The target was a bacterial GIY-YIG nuclease family protein, possibly a single domain of it: MSGERTRGVYVLWLEVSGEVRIGRLGRWRLDGGYAYVGSARGPGGFRRLQRHREVAEGRNPTRRWHIDFLLAVGAWRGAFILETDDPRMECRLARALAERLPPAIPRFGSSDCRCPTHLFAVPDVARFHRLIVELGLRPF

The starting binder was a nanobody of 115 residues: QVQLVESGGALVQPGGSLRLSCAASGFTVSNPSMRWYRQAPGKEREWVAGMNRVLGSISYEDSVKGRFTISRDDARNTVYLQMNSLKPEDTAVYYCNVMLGGDYWGQGTQVTVSS

Folding the sequences together gives this model.
């Protein structure tokens, strides 16, 4: 219970194949693994990841955020978390991924962050897992 | 072989202070994300504080912010939790944690805050 309400940042790992319409970002063709950076800053904390899982499993029809459109058509591979109360950590995590992973869709999930995107391609699973360990994230 | 050994737990009065230590061996504390958790009787283990050197973060759970301070001593390969203004609600077993491709925990140290 307490772990679910803990606040922090996360990386979602998805497998997506095909064409997808992402709100006002338009249509995009995706093929492979993707990593999405988000935050769980609200009072529910990491319960947001359970909500994302519900969208991915077809039990939640809501399409509020860009990630919802990918969750709806993709396959859930996992989630990795860092507990933090620092509001800047989402942007820092996205910048750390941007140093190692190719960007996927411009302006995806980026709000007040100066990062071009919070969505990245994962072409090499072993390299991605090493990055997750290096960044100190834990599996959810 | 990764090992974490917590120490410094004690019985203390409300308003008192304690300093917990987490001595690490089998790795260097300067790089990995180090975390403190606690577990009160009958409750799930909850995150308390974390230090992430790669992302430049020192973070605290809301109920301990301003009272607890996480720090490290690279020469002693040790992480500390300075706990001030202790409350009965802080009574728990405190655990040190590191993620190094696997999840490693110490045995824990008991903190009891009681008049």
């Amino acid at each position: 219970m307490s772990g679910e309400r803990t606040r922090g940042v996360y990386v979602l790992w998805l497998e997506v194949s095909g064409e997808v319409r992402i709100g006002r970002l338009g249509r995009w063709r995706l093929d492979g693994g993707y990593a999405y950076v988000g935050s769980a800053r609200g009072p529910g904390g990491f319960r947001r990841l359970q909500r994302h899982r519900e969208v991915a499993e077809g039990r939640n029809p809501t399409r509020r955020w860009h990630i919802d459109f990918l969750l709806a058509v993709g396959a859930w591979r996992g989630a990795f978390i860092l507990e933090t109360d620092d509001p800047r950590m989402e942007c820092r995590l996205a910048r750390a991924l941007a140093e190692r992973l190719p960007p996927a869709i411009p302006r995806f999930g980026s709000s007040d962050c100066r990062c071009p995107t919070h969505l990245f391609a994962v072409p090499d699973v072993a390299r991605f897992h090493r990055l997750i360990v290096e960044l100190g994230l834990r599996p959810f | 072989q990764v090992q974490l050994v917590e120490s410094g737990g004690a019985l203390v009065q409300p308003g008192g202070s304690l300093r917990l230590s987490c001595a690490a061996s089998g790795f260097t504390v300067s790089n990995p994300s180090m975390r403190w958790y606690r577990q009160a009787p009958g409750k799930e283990r909850e995150w308390v504080a974390g230090m992430n050197r790669v992302l430049g973060s020192i973070s605290y759970e809301d109920s301990v912010k301003g009272r607890f301070t996480i720090s490290r001593d690279d020469a002693r390969n040790t992480v500390y939790l300075q706990m001030n203004s202790l409350k009965p609600e802080d009574t728990a077993v405190y655990y040190c944690n590191v993620m190094l491709g696997g999840d490693y925990w110490g045995q824990g140290t008991q903190v009891t805050v009681s008049s």

The site comprised a target strand bearing Leu82 and Glu83, the loop from Thr84 to Asp86, a helical patch around Met89, Leu93 and Leu135, and the tail containing Gly136 and Arg138. Residues were numbered sequentially along each chain, not by an antibody scheme. All complexes were modeled, so structures and binding outcomes alike were predictions rather than measurements. The starting nanobody was the first baseline.

The first mutant combined Leu55→Asp in CDR2 with Leu100→Trp and Asp103→Leu in CDR3. Leu55 had rested against the target's Met89, Leu93 and Leu135, Leu100 had grazed Val133, and Asp103 had formed a salt bridge with Arg138. The set was predicted to impair binding severely, and no reliable complex emerged. Burying a charge and removing a salt bridge could each have contributed.

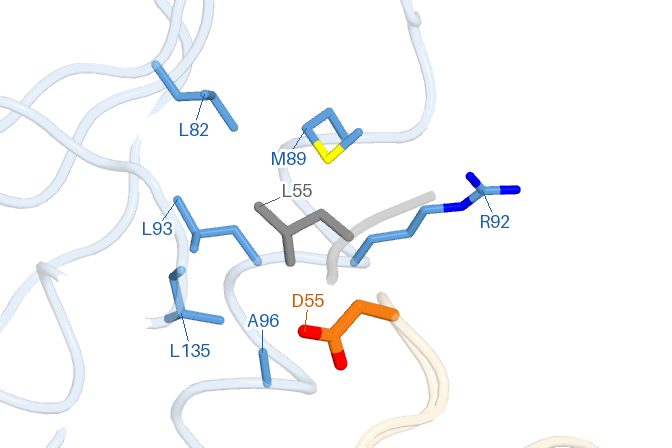
Leu55→Asp near the target's Met89, Leu93 and Leu135, with the old side chain gray, the new one orange and target residues blue. Only one of the repeated predictions is pictured each time, with dashes for its possible hydrogen bonds; only those that persist from model to model count as bonds in the text.

Ser59→Arg replaced a CDR2 serine that hydrogen-bonded to the target's Thr84 and Asp85. This mutant was predicted to bind far more weakly and found no dependable placement. Despite the acidic residues nearby, arginine was probably too long for a position so close to the loop.

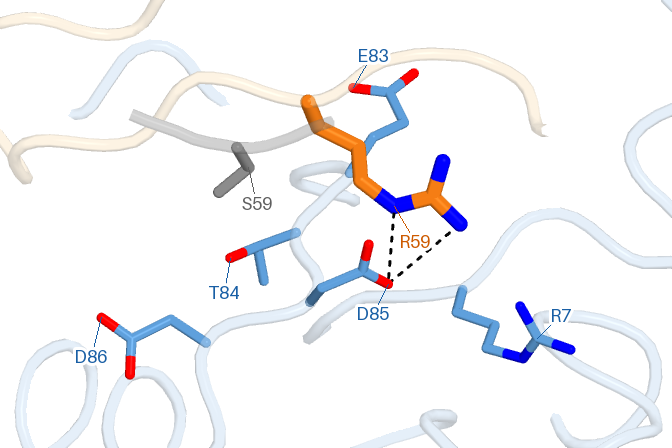
Ser59→Arg beside the target's Glu83, Thr84 and Asp85.

Asn52→Arg and Val54→Tyr in CDR2 came with Leu100→Gly and Asp103→Trp. Asn52 had touched the target's Leu82 and hydrogen-bonded to the Leu135 backbone, Val54 and Leu100 had been peripheral, and Asp103 had paired with Arg138. Together they were expected to hurt greatly. With the binding mode unresolved, neither added bulk nor the missing salt bridge could be singled out.

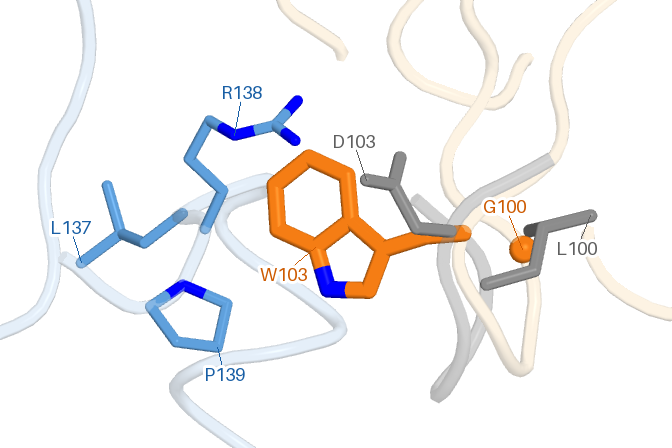
Asp103→Trp and Leu100→Gly, laid onto the baseline pose, near the target's Arg138 and Pro139.

Ser30→Gly and Ser33→Ala in CDR1 accompanied Gly56→Asp in CDR2. Ser30 had made no lasting contact, Ser33 had lain against the target's Gly136, and the Gly56 backbone had hydrogen-bonded to Arg92. The combination was predicted to improve binding and became the baseline. Ala33 and Asp56 kept those interactions, while binder Trp47 lost Thr6 and Asn52 lost Leu82. The contacts did not explain the gain, though an aspartate near Arg92 may have been electrostatically favorable.

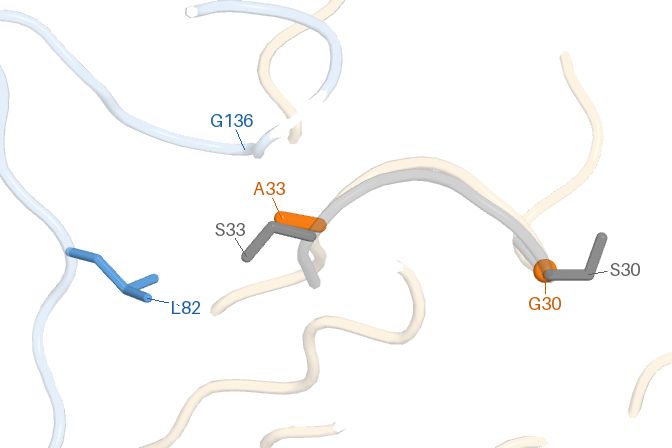
Ser33→Ala and Ser30→Gly, with the target's Leu82 and Gly136.

Ser59→Ile exchanged the hydroxyl that now bonded to the target's Thr84 for a branched hydrocarbon. A large loss of binding was predicted. Ile59 lay against Glu83, Thr84 and Asp85 without the hydrogen bond, and binder Tyr37, Leu55 and Asp56 lost contacts with Glu83, Leu135 and Arg92, respectively. The larger group apparently shifted the binder away from its fit.

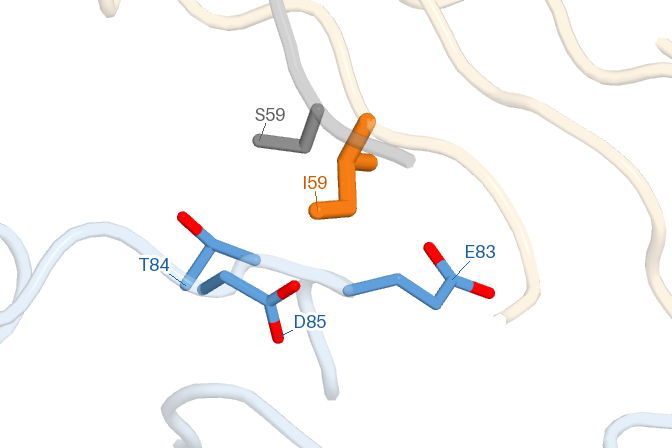
Ser59→Ile against the target's Glu83, Thr84 and Asp85.

The next mutant carried Arg35→Asn, Ser57→Asn and Gly101→Gln, one in each CDR. Arg35 had formed a salt bridge with the target's Glu83 and a hydrogen bond to the Gly136 backbone, while lying against the like-charged Arg138; the other two had only brushed the target. Binding was predicted to be much weaker, with no credible complex. The likeliest cause, though not isolated, was that asparagine lacked arginine's reach and charge.

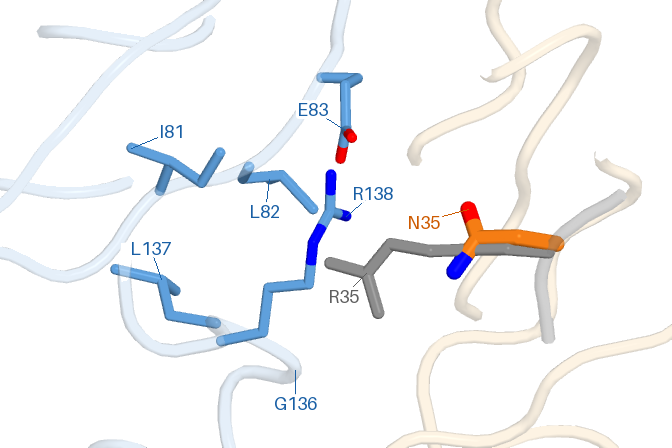
Arg35→Asn among the target's Glu83, Gly136 and Arg138.

Leu55→Asn altered only the leucine seated among the target's Met89, Leu93 and Leu135, whose backbone also bonded to Arg92. It was expected to hurt badly, and the binder had no well-defined position. Since asparagine is uncharged and similar in size, the result suggested that this patch required a nonpolar partner.

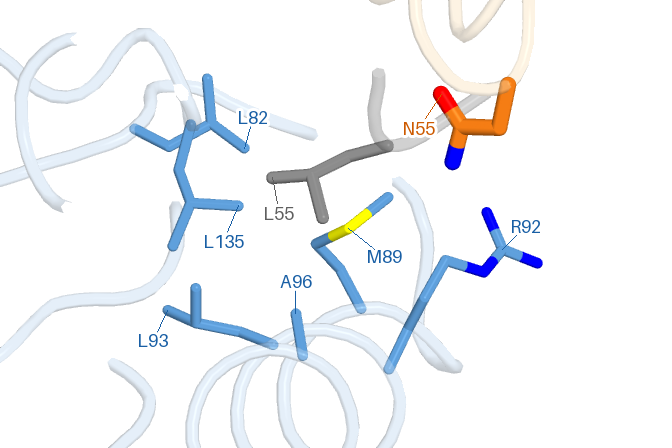
Leu55→Asn, laid onto the baseline pose, among the target's Met89, Leu93 and Leu135.

Arg35→Trp, Leu55→Pro, Gly101→Ser and Asp103→Glu were introduced together. The original residues had engaged, respectively, the target's Glu83 and Gly136, the hydrophobic patch, the edge of Val133, and Arg138. The mutant was predicted to bind far more weakly, and its placement was uncertain. Tryptophan could not pair with Glu83, and proline probably filled the patch poorly, but their effects were inseparable.

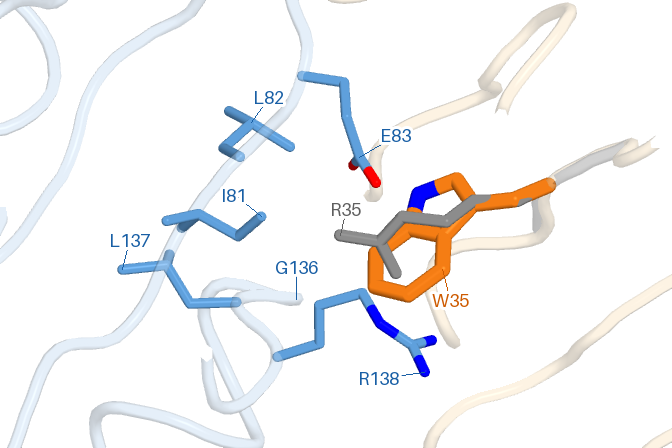
Arg35→Trp, laid onto the baseline pose, near the target's Glu83, Gly136 and Arg138.

Ala33→Pro changed the small CDR1 residue facing the target's Gly136. The mutation was predicted to impair binding. Pro33 still touched Gly136, and new interactions included an Asp56 salt bridge to the target's Arg92, but binder Arg35 lost its salt bridge to Glu83. The rigid ring may have displaced Arg35, at a cost the gains did not repay.

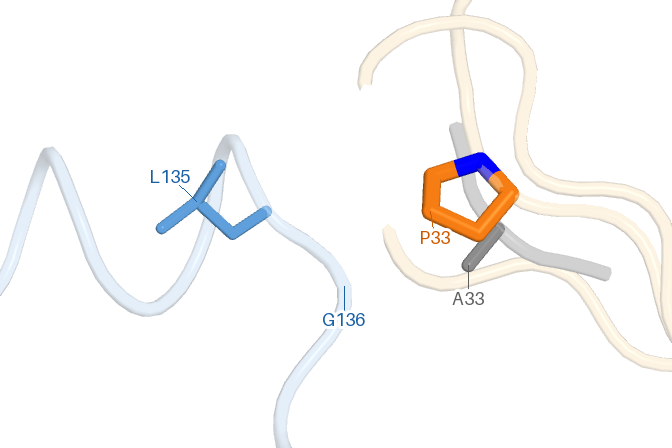
Ala33→Pro beside the target's Leu135 and Gly136.

Ser59→Gln put a longer polar side chain in place of the serine bonded to the target's Thr84. It was predicted to impair binding sharply and gave no trustworthy complex. Taken with arginine and isoleucine, this implied that the position needed a small residue and that polarity alone was insufficient.

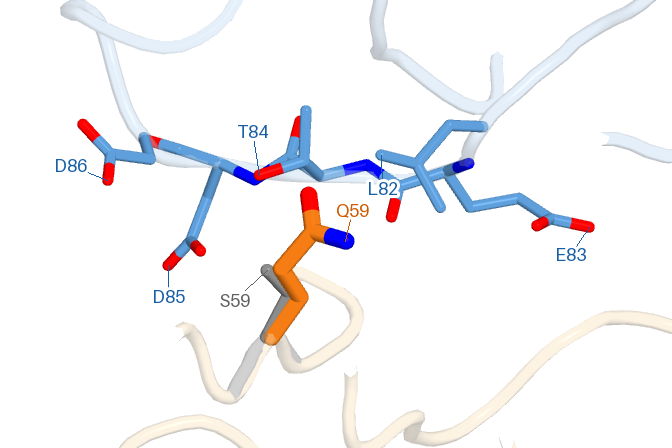
Ser59→Gln, laid onto the baseline pose, beside the target's Thr84 and Asp85.

Asn31→Arg and Pro32→Phe, at CDR1 positions without steady target contact, were combined with Asp103→Glu at the salt bridge to Arg138. Weaker binding was predicted. Glu103 kept the bridge, binder Asn97 lost its hydrogen bond to Arg138, and Arg31 and Phe32 gained no partners. Removing the proline may have loosened CDR1, an effect that contacts would not reveal.

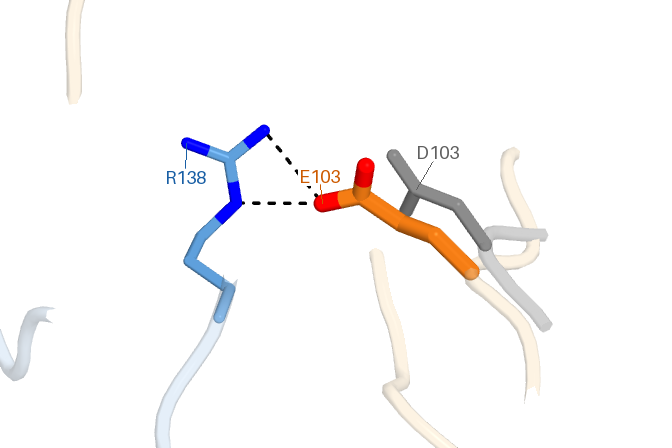
Asp103→Glu beside the target's Arg138.

Leu55→Tyr and Ser57→Leu were joined by Asn97→Asp and Asp103→Asn. Leu55 had occupied the hydrophobic patch, Ser57 had skimmed the target's Thr84 and Met89, and both CDR3 residues had bonded to Arg138. These mutations were expected to hurt considerably, leaving no convincing arrangement. Tyrosine may have overfilled the patch, although moving the negative charge to position 97 could also have mattered.

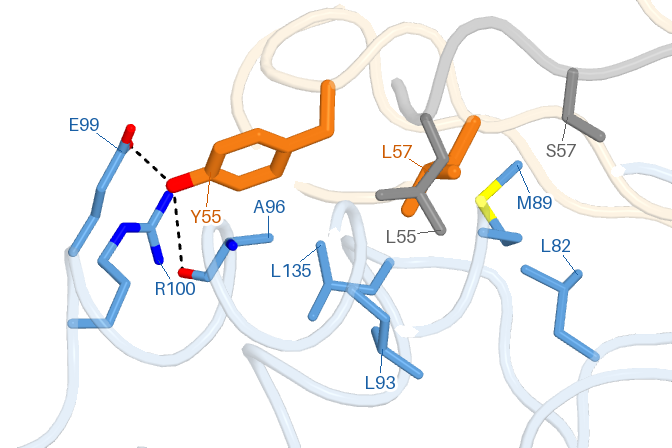
Leu55→Tyr and Ser57→Leu near the target's Met89, Leu93 and Leu135.

Another mutant held Asn52→His, Leu55→Met, Ser57→Asn and Asp103→Glu. Asn52 had bonded to the target's Leu135 backbone, Leu55 had filled the patch, Ser57 had been marginal, and Asp103 had paired with Arg138. The predicted binding was far weaker. His52 touched Leu82 and Gly136, and Asn57 bonded to Thr84 and Asp86, but neither His52 nor Met55 engaged Leu135, and binder Asn97 let go of Arg138. Losing Leu135 may have outweighed the new contacts.

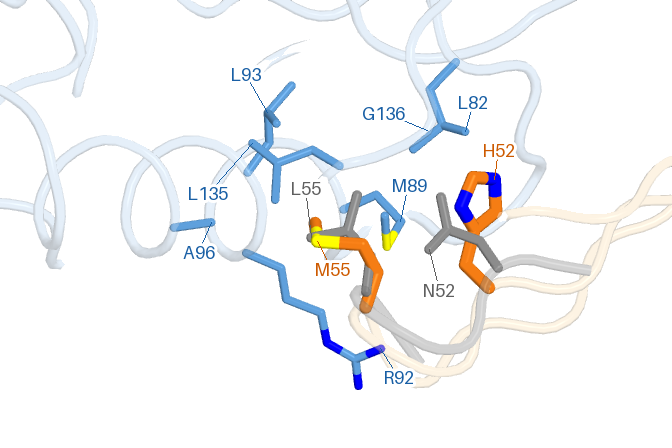
Leu55→Met and Asn52→His near the target's Leu82, Met89, Leu135 and Gly136.

Asp103→Glu was then made alone, lengthening the acid paired with the target's Arg138. Predicted binding was essentially unchanged, and the baseline stayed. The salt bridge persisted, and binder Tyr37 gained packing against Arg138 as Asn97 lost its bond. Either acid apparently served, so the earlier losses in mutants containing Glu103 probably arose from their other mutations.

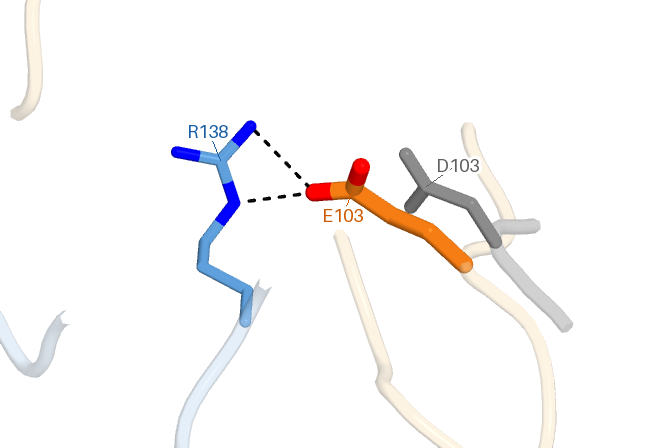
Asp103→Glu alone, with the target's Arg138.

Asn52→Tyr replaced the CDR2 amide bonded to the target's Leu135 backbone with an aromatic ring. The mutant was predicted to bind more tightly and became the baseline. Tyr52 lay against Leu82 and Glu83 and hydrogen-bonded to the Glu83 backbone, while binder Trp47 gained Thr6 and Thr84, and Ser57 bonded to Asp86. Tyrosine likely suited the strand because it could both cover nonpolar surface and reach the backbone.

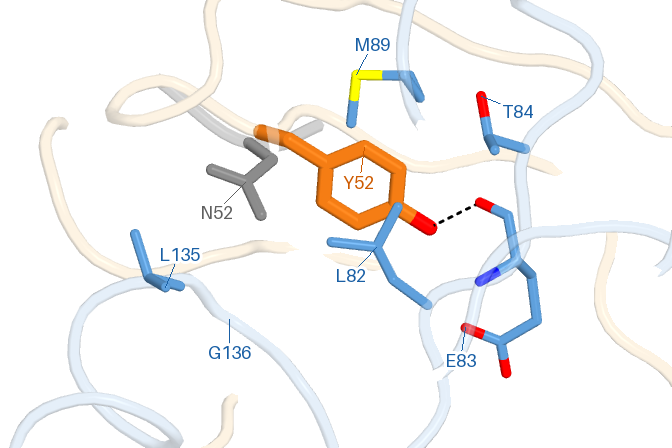
Asn52→Tyr near the target's Leu82, Glu83 and Leu135.

Arg53→Pro in CDR2 was combined with Leu100→Val, Gly101→Glu and Asp103→Glu. Arg53 had lacked a steady partner, Leu100 and Gly101 had grazed the target's Val133, and Asp103 had paired with Arg138. The set was expected to help and was carried forward. Pro53, Val100 and Glu101 remained peripheral, but binder Met99 gained packing against Val133 and Arg138. Tyr37 and Glu103 also pressed against Arg138, which kept its salt bridge but lost Asn97. CDR3 may have settled more closely, though no single mutation could be credited.

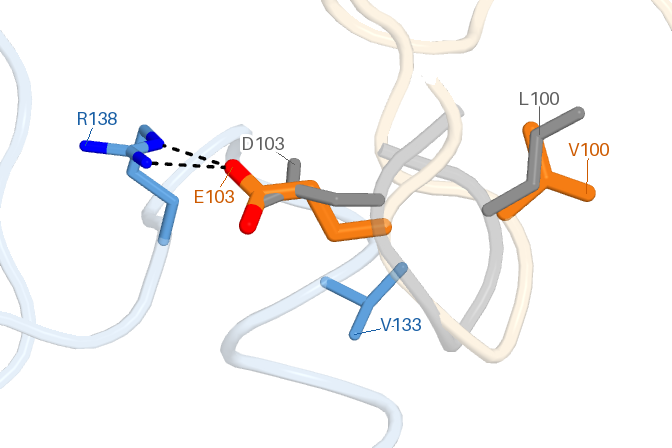
Asp103→Glu and Leu100→Val, with the target's Val133 and Arg138.

This last mutant was the best overall, predicted to bind far more tightly than the starting nanobody in a confidently modeled complex. It carried Ser30→Gly, Ser33→Ala, Asn52→Tyr, Arg53→Pro, Gly56→Asp, Leu100→Val, Gly101→Glu and Asp103→Glu.

Its sequence was: QVQLVESGGALVQPGGSLRLSCAASGFTVGNPAMRWYRQAPGKEREWVAGMYPVLDSISYEDSVKGRFTISRDDARNTVYLQMNSLKPEDTAVYYCNVMVEGEYWGQGTQVTVSS

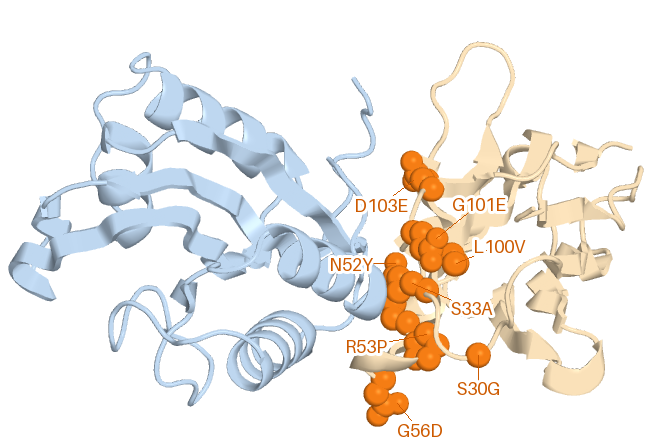
The final complex, with the target pale blue, the binder pale orange and the side chains that differ from the start as orange spheres.

Against this target, the predictions favored leucine at binder position 55 for the Met89, Leu93 and Leu135 patch, a small serine at 59 beside Thr84, and tyrosine at 52 along Leu82 and Glu83. The best designs also kept Arg35 paired with Glu83, alanine at 33 facing Gly136, and either acid at 103 for Arg138, although the need for Arg35 and the acid was inferred only from combined mutations. Binder Tyr37, Trp47, Lys65 and Met99 supported the interface but were never varied. The predictions disfavored a polar residue at 55, larger side chains at 59 and proline at 33, and new contacts offered little when they came at the expense of these central interactions.